# Fitting a nanobody to PatD

How do you cover a greasy patch when charges of both signs surround it? That is the problem posed by this site on PatD, the heterocyst frequency control protein from Spirulina. Its helices display leucines, alanines and an isoleucine among lysine, arginine and glutamate, with a loop alongside.

The target sequence: MPSPLNCEQYAAIAKPLLDLRKFLTLPEQSVSMAQKRFVVIKQVYQTTILRLDLERLDPQSRSIVTELHRLIRLLETQLMFLKSARTEAAIALRQQQTLEHLNHFIQLLEQFDPARS

The starting nanobody: QVQLVESGGGLVQAGGSLTLSCVASGRTSEILAMGWFRQAPGKEREFVAAIKLLSQRTNYADSVKGRFTISRDDAKNTVYLQMNSLKPEETAVYYCAASDDYRATTSTEDYDYWGQGTQVTVSS

Here is the predicted structure of the unmutated complex.
């Protein structure tokens, strides 16, 4: 399956994704810092993956991009829920849920790594 | 601008285990791949294991598969090498390496930053 991304595009989204995962795993991590990192991810996503023409993709790639679109919106919502959480238990639960979906996003994105071997 | 410090080396009996650690500091936000290499006396530095930091996909030299495990702790900027069932021929200085190129895997030329190394000695 040829990648719809070149290596530069893949690296450009990989860096802020790694940063976001790091922020979400740190104890007492500022939600505003995680949201700032997510803004960078959205900006890169909008100039790369969001610009892909779904009709020109093979069916597997189209399915992956469709799921990536769903996950990017879910992550945005989950970061807002994390911001509104008031107890340690609610914060921990929302952090874990966000990490699980972020890792799923990363796993799907890896299939578009043009240097994947 | 990136410093790598290895620890965990030492003397161990054949069949024993060691865990090496490599802590990255400095401008680490650009690092996308890390790995372990080793150099025995009189030999060239050889690949042991690598990990892509985002995907966590790993690569191993054939000689260590099933016995060594590389892993990553994002929060600590640390990479580990768990070495089990060590053999005397694995006596070497072990080096941590890092690259801002996510494609870096098995070649020393793939890596821009290197630690000072930690000695591992496996007695028979």

Nothing here comes from an experiment: all structures and binding effects are computed predictions. Numbering runs sequentially along each chain, without an antibody scheme.

In the starting model, the nanobody's CDR2 loop lays Leu53 and Leu54 on the greasy patch, CDR1 meets target Lys15, and CDR3 reaches target Asp113 and Ala115. Each round alters the current lead, the best nanobody so far.

## Arginine 103 to serine

Would you expect arginine 103 to serine to loosen the nanobody's hold? Yes, the predicted hold is far looser. Arg103 in CDR3 rests against target Ala115, and the serine variant finds no reliable pose. Losing that contact may matter in this setting. The starting design remains the lead.

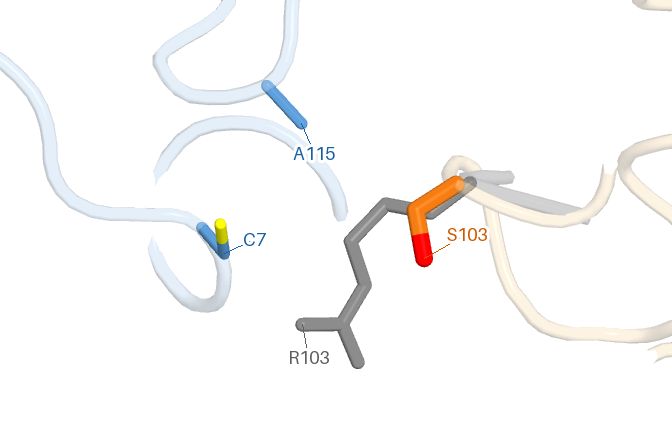
Arginine 103 to serine, overlaid on the earlier pose near target Cys7 and Ala115, with the old side chain gray, the new one orange and target residues blue. Throughout, dashed lines are the polar contacts of just the one model drawn; the description keeps to bonds found in a majority of the models.

## Glutamine 56 to glutamate

Does the glutamine 56 to glutamate variant bind less well than the current lead? No, it is predicted to bind about as well, and the lead stands. This CDR2 position goes from grazing target Arg21 to forming a salt bridge with it. Nanobody Arg72 also comes near Arg21, so repulsion may offset the gain.

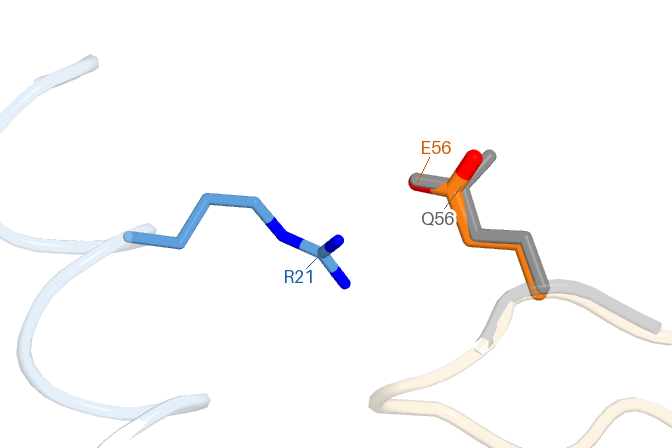
Glutamine 56 to glutamate, beside target Arg21.

## Leucine 32 to valine

What verdict would you give leucine 32 to valine? Strongly unfavourable: predicted binding drops sharply, and the change is discarded. Leu32 in CDR1 leans on target Lys15, whose long carbon stem suits a hydrophobic partner. With the shorter valine, this design has no dependable placement.

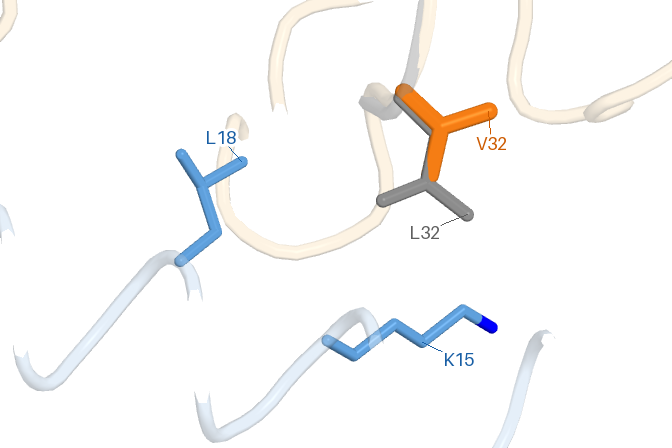
Leucine 32 to valine, overlaid on the earlier pose near target Lys15 and Leu18.

## Leucine 32 to asparagine, serine 55 to alanine, arginine 57 to tyrosine

Is binding worse or better with these three changes? Far worse in the prediction, so none is kept. Leu32 touches target Lys15, while CDR2's Ser55 and Arg57 meet target Glu110, the arginine through a salt bridge. Tyrosine cannot supply that charge, but with no convincing pose we cannot blame any one change.

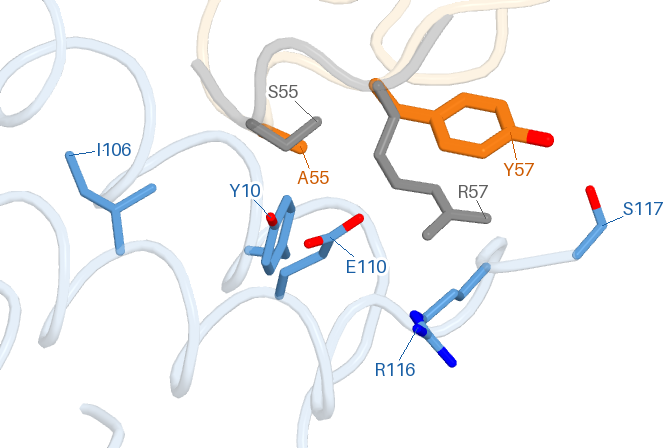
Arginine 57 to tyrosine and serine 55 to alanine, overlaid on the earlier pose near target Glu110 and Arg116.

## Serine 55 to glutamate

Is serine 55 to glutamate beneficial, detrimental or neutral? It is predicted to be highly detrimental, and serine stays. Ser55 sits against target Glu110, where a longer, negative side chain plausibly brings both crowding and repulsion. The variant fails to dock reliably.

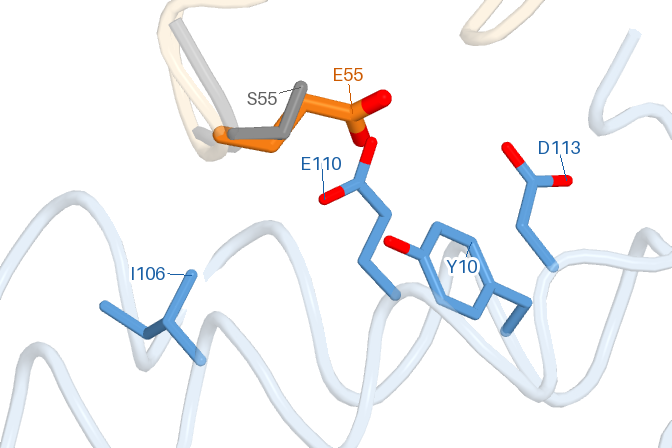
Serine 55 to glutamate, overlaid on the earlier pose near target Ile106 and Glu110.

## Leucine 54 to phenylalanine

Would you expect leucine 54 to phenylalanine to weaken the grip? Yes, the modelled grip is much weaker, with no settled pose, so leucine stays. Leu54 nestles among target Ala14, Leu17, Leu18 and Ile106, and its backbone hydrogen-bonds to target Arg21. Phenylalanine is also hydrophobic, which suggests that shape matters here.

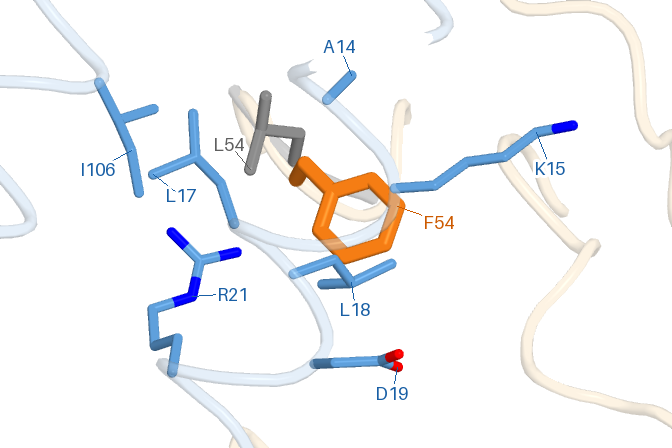
Leucine 54 to phenylalanine, overlaid on the earlier pose among target Ala14, Leu17, Leu18 and Ile106.

## Leucine 53 to lysine, leucine 54 to isoleucine, tyrosine 102 to tryptophan

Does this triple variant bind less well than the current lead? Yes, far less well by prediction, and it is dropped. The leucines cover the greasy patch, while CDR3's Tyr102 touches target Tyr10, Ala11 and Ala115 and hydrogen-bonds to Asp113. Added charge, altered branching or extra bulk could each explain the lack of a credible pose.

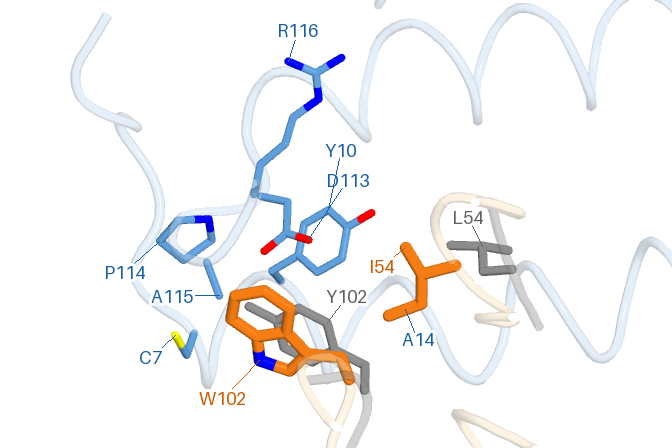
Tyrosine 102 to tryptophan and leucine 54 to isoleucine, overlaid on the earlier pose near target Tyr10, Ala14 and Asp113.

## Leucine 53 to tryptophan

How would you judge leucine 53 to tryptophan? Very unfavourable: computed binding falls steeply, and the lead holds. Leu53 lies on target Leu18, with its backbone hydrogen-bonded to target Arg21. The variant has no trustworthy pose, perhaps because the broad ring cannot reproduce that fit.

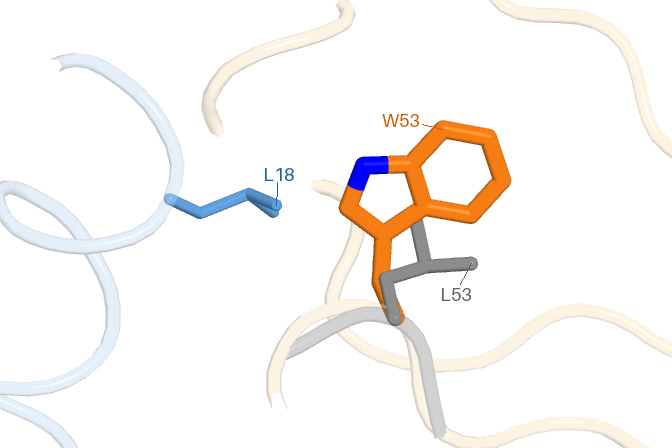
Leucine 53 to tryptophan, overlaid on the earlier pose beside target Leu18.

## Isoleucine 31 to tyrosine, serine 55 to tyrosine, tyrosine 102 to arginine

Is binding worse or better with this trio? Much worse, as modelled, and all three are rejected. Ile31 in CDR1 only brushes target Leu18, Ser55 abuts target Glu110, and Tyr102 hydrogen-bonds to target Asp113. No clear pose emerges. Crowding at 55 is one possibility, but the effects cannot be separated.

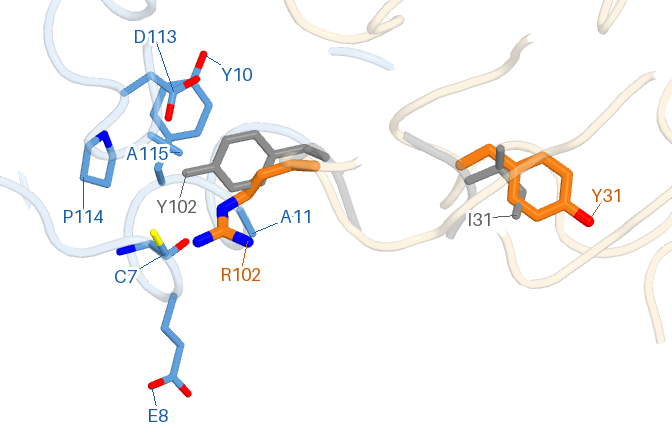
Tyrosine 102 to arginine and isoleucine 31 to tyrosine, overlaid on the earlier pose, with target Tyr10, Ala11 and Asp113.

## Serine 55 to histidine

Would you call serine 55 to histidine beneficial, detrimental or neutral? Severely detrimental to predicted binding, so serine stays again. Histidine brings no negative charge to target Glu110, yet it too leaves the nanobody without a secure placement. Limited room would explain both this and the glutamate result.

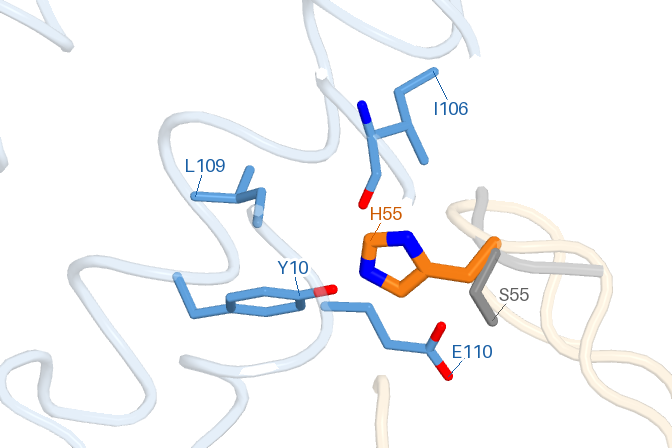
Serine 55 to histidine, overlaid on the earlier pose near target Tyr10, Ile106 and Glu110.

## Glutamine 56 to glycine, aspartate 101 to lysine, arginine 103 to serine

Would you expect these three changes to loosen the hold? No, they tighten the predicted hold, and this becomes the current lead.

Position 56 loses its slight touch on target Arg21, 103 leaves target Ala115, and 101 in CDR3 has no lasting contact before or after. Elsewhere, nanobody Leu32 gains target Ala11 and Ala14, while Arg72 approaches target Arg21. The benefit may be indirect, through loop shape or overall charge. No single change earns the credit, though serine 103, so damaging alone, is accommodated in this company.

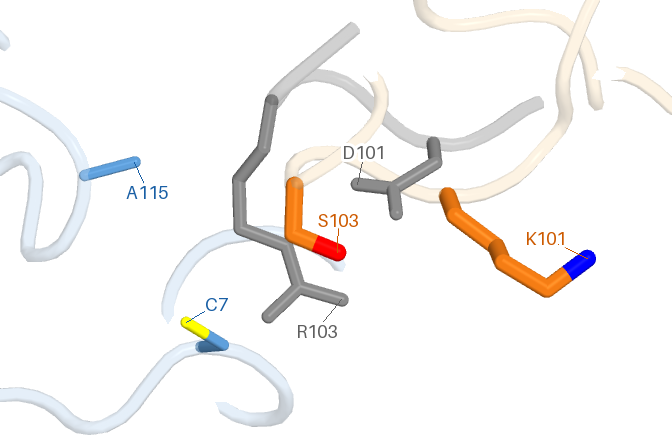
Arginine 103 to serine and aspartate 101 to lysine, with target Cys7 and Ala115.

## Arginine 57 to glutamate

Does the arginine 57 to glutamate variant bind less well? No, about equally well in the model, and the lead is unchanged. Arg57 forms a salt bridge with target Glu110 but also presses against the like-charged target Arg116. Glutamate trades these for repulsion from Glu110, while nanobody Lys52 gains a salt bridge to target Asp113. The effects may roughly cancel.

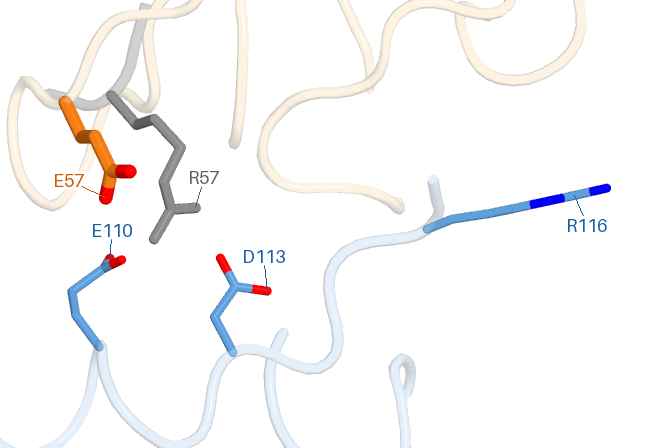
Arginine 57 to glutamate, near target Glu110, Asp113 and Arg116.

## Leucine 32 to valine

What verdict would you give leucine 32 to valine on the current lead? Favourable: predicted binding rises, and valine is carried forward.

Leucine touches target Ala11, Ala14 and Lys15, whereas valine keeps only Lys15. However, Lys52 in CDR2 gains a salt bridge to target Asp113 and a hydrogen bond to the backbone of target Ala115. Asp100 in CDR3 adds a backbone hydrogen bond with Lys15. The smaller side chain may let the loops settle differently. The same change failed on the starting design, so its value depends on the surrounding sequence.

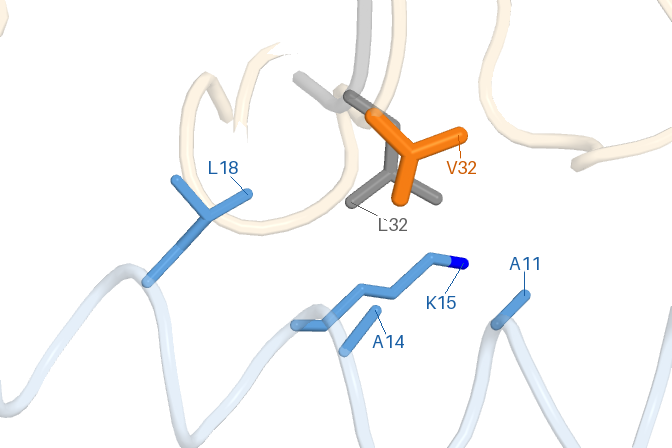
Leucine 32 to valine, near target Ala11, Ala14, Lys15 and Leu18.

## Lysine 52 to aspartate

Is binding worse or better with lysine 52 to aspartate? Predicted binding is far worse, with no reliable pose, so lysine stays. Aspartate can replace neither the salt bridge to target Asp113 nor the hydrogen bond donated to target Ala115, and it probably repels Asp113.

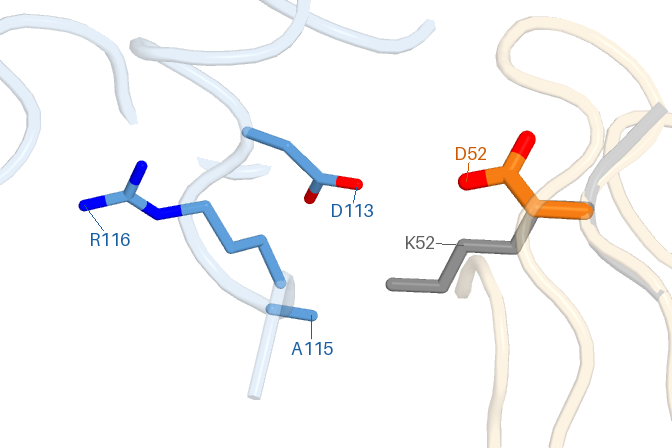
Lysine 52 to aspartate, overlaid on the earlier pose near target Asp113 and Ala115.

## Valine 32 to alanine

Is valine 32 to alanine beneficial, detrimental or neutral? Very detrimental in the computation, and valine stays. Val32 rests on target Lys15, and the alanine variant cannot be placed with confidence. A lone methyl group may be too little to support that contact.

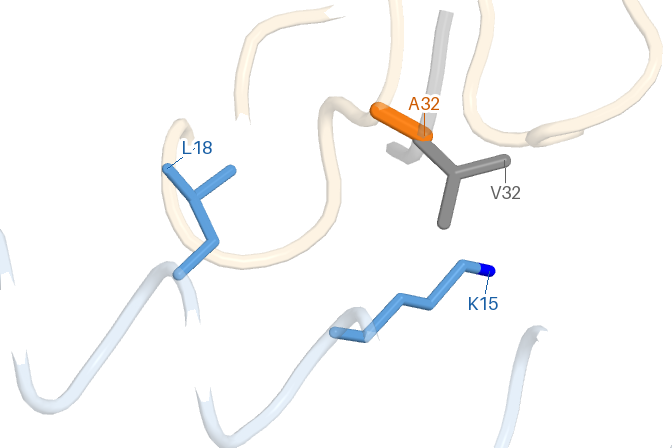
Valine 32 to alanine, near target Lys15 and Leu18.

## Serine 29 to glutamine, isoleucine 31 to tyrosine, serine 103 to methionine

Would you expect this set to loosen the hold? Yes, the predicted hold is looser, and the set is discarded. In CDR1, position 29 still skims target Lys15, now also Asp19, and 31 still only brushes target Leu18. Methionine 103 makes firmer contact with target Cys7 than serine does. But nanobody Glu30 loses its salt bridge to Lys15, which may outweigh that gain. Which change causes the loss is unresolved.

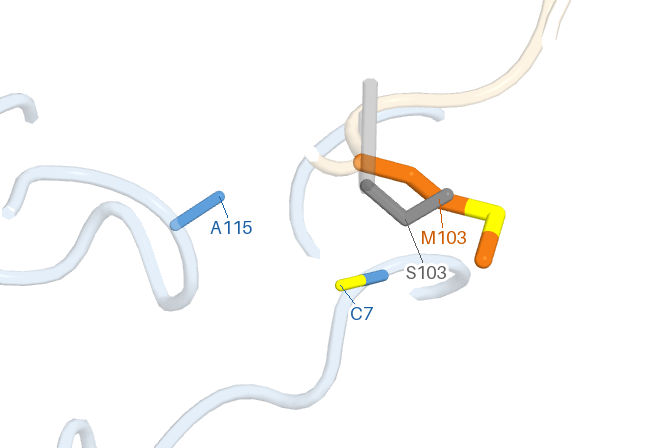
Serine 103 to methionine, near target Cys7 and Ala115.

## Tyrosine 102 to asparagine

Does the tyrosine 102 to asparagine variant bind less well? No, it is predicted to bind far better and becomes the current lead. In the preceding lead, tyrosine spreads across target Cys7, Tyr10, Ala11, Ala14 and Asp113, but lacks its original hydrogen bond to Asp113. Asparagine keeps Cys7 and Tyr10 and restores that bond. A compact, well-aimed polar group seems to suit this spot better than a broad ring.

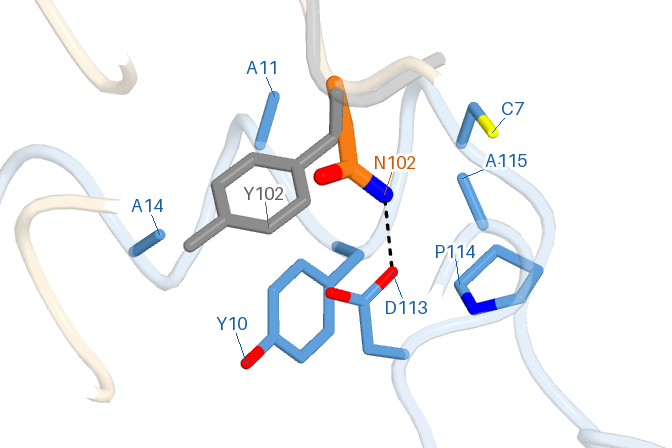
Tyrosine 102 to asparagine, near target Cys7, Tyr10 and Asp113.

## Glutamate 30 to lysine, lysine 52 to asparagine, leucine 54 to glycine

How would you judge these three changes? Highly unfavourable: modelled binding plunges, and none is kept. Together they remove the charge partners of target Lys15 and Asp113 and the side chain filling the greasy patch. No dependable pose remains, and any of these losses could contribute.

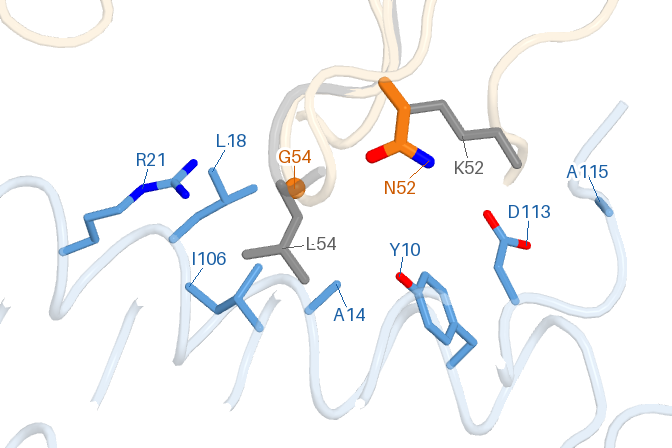
Leucine 54 to glycine and lysine 52 to asparagine, overlaid on the earlier pose near target Ala14, Leu18, Ile106 and Asp113.

## What this target wants

The best design carries Val32, Gly56, Lys101, Asn102 and Ser103. It is predicted to bind far better than the starting nanobody, with a confidently modelled interface.

Its sequence: QVQLVESGGGLVQAGGSLTLSCVASGRTSEIVAMGWFRQAPGKEREFVAAIKLLSGRTNYADSVKGRFTISRDDAKNTVYLQMNSLKPEETAVYYCAASDKNSATTSTEDYDYWGQGTQVTVSS

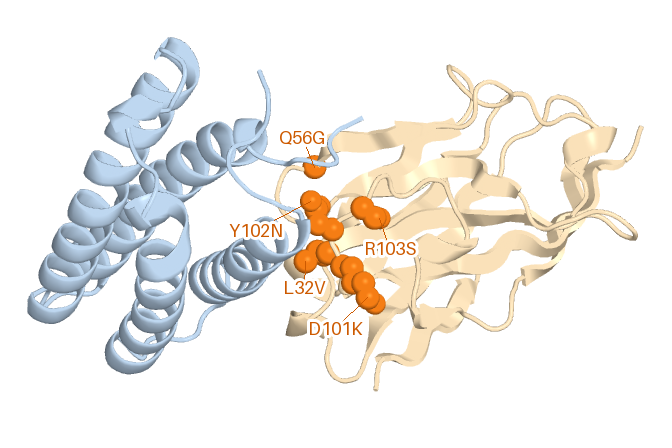
The final complex, with the target pale blue, the nanobody pale orange and side chains that differ from the start as orange spheres.

At the centre, the predictions favor leucines at nanobody positions 53 and 54, covering the patch around target Leu18 while their backbones hydrogen-bond to target Arg21. Beside them, they favor a small serine at 55 and, in the final setting, valine at 32 against target Lys15.

Around the rim, they favor matched polar partners: nanobody Lys52 and Asn102 for target Asp113, and Glu30 for target Lys15. Framework Asp74 and Asn77 also meet target Arg21 and Lys22 respectively, though neither is varied. Charge at 56 and 57 appears more negotiable.

The predictions argue against large rings at 53 and 54, bulk at 55, a negative charge at 52, and shrinking 32 to alanine. Extra contact alone is no sure gain, and a change that fails in one sequence may deserve another try once other positions have changed.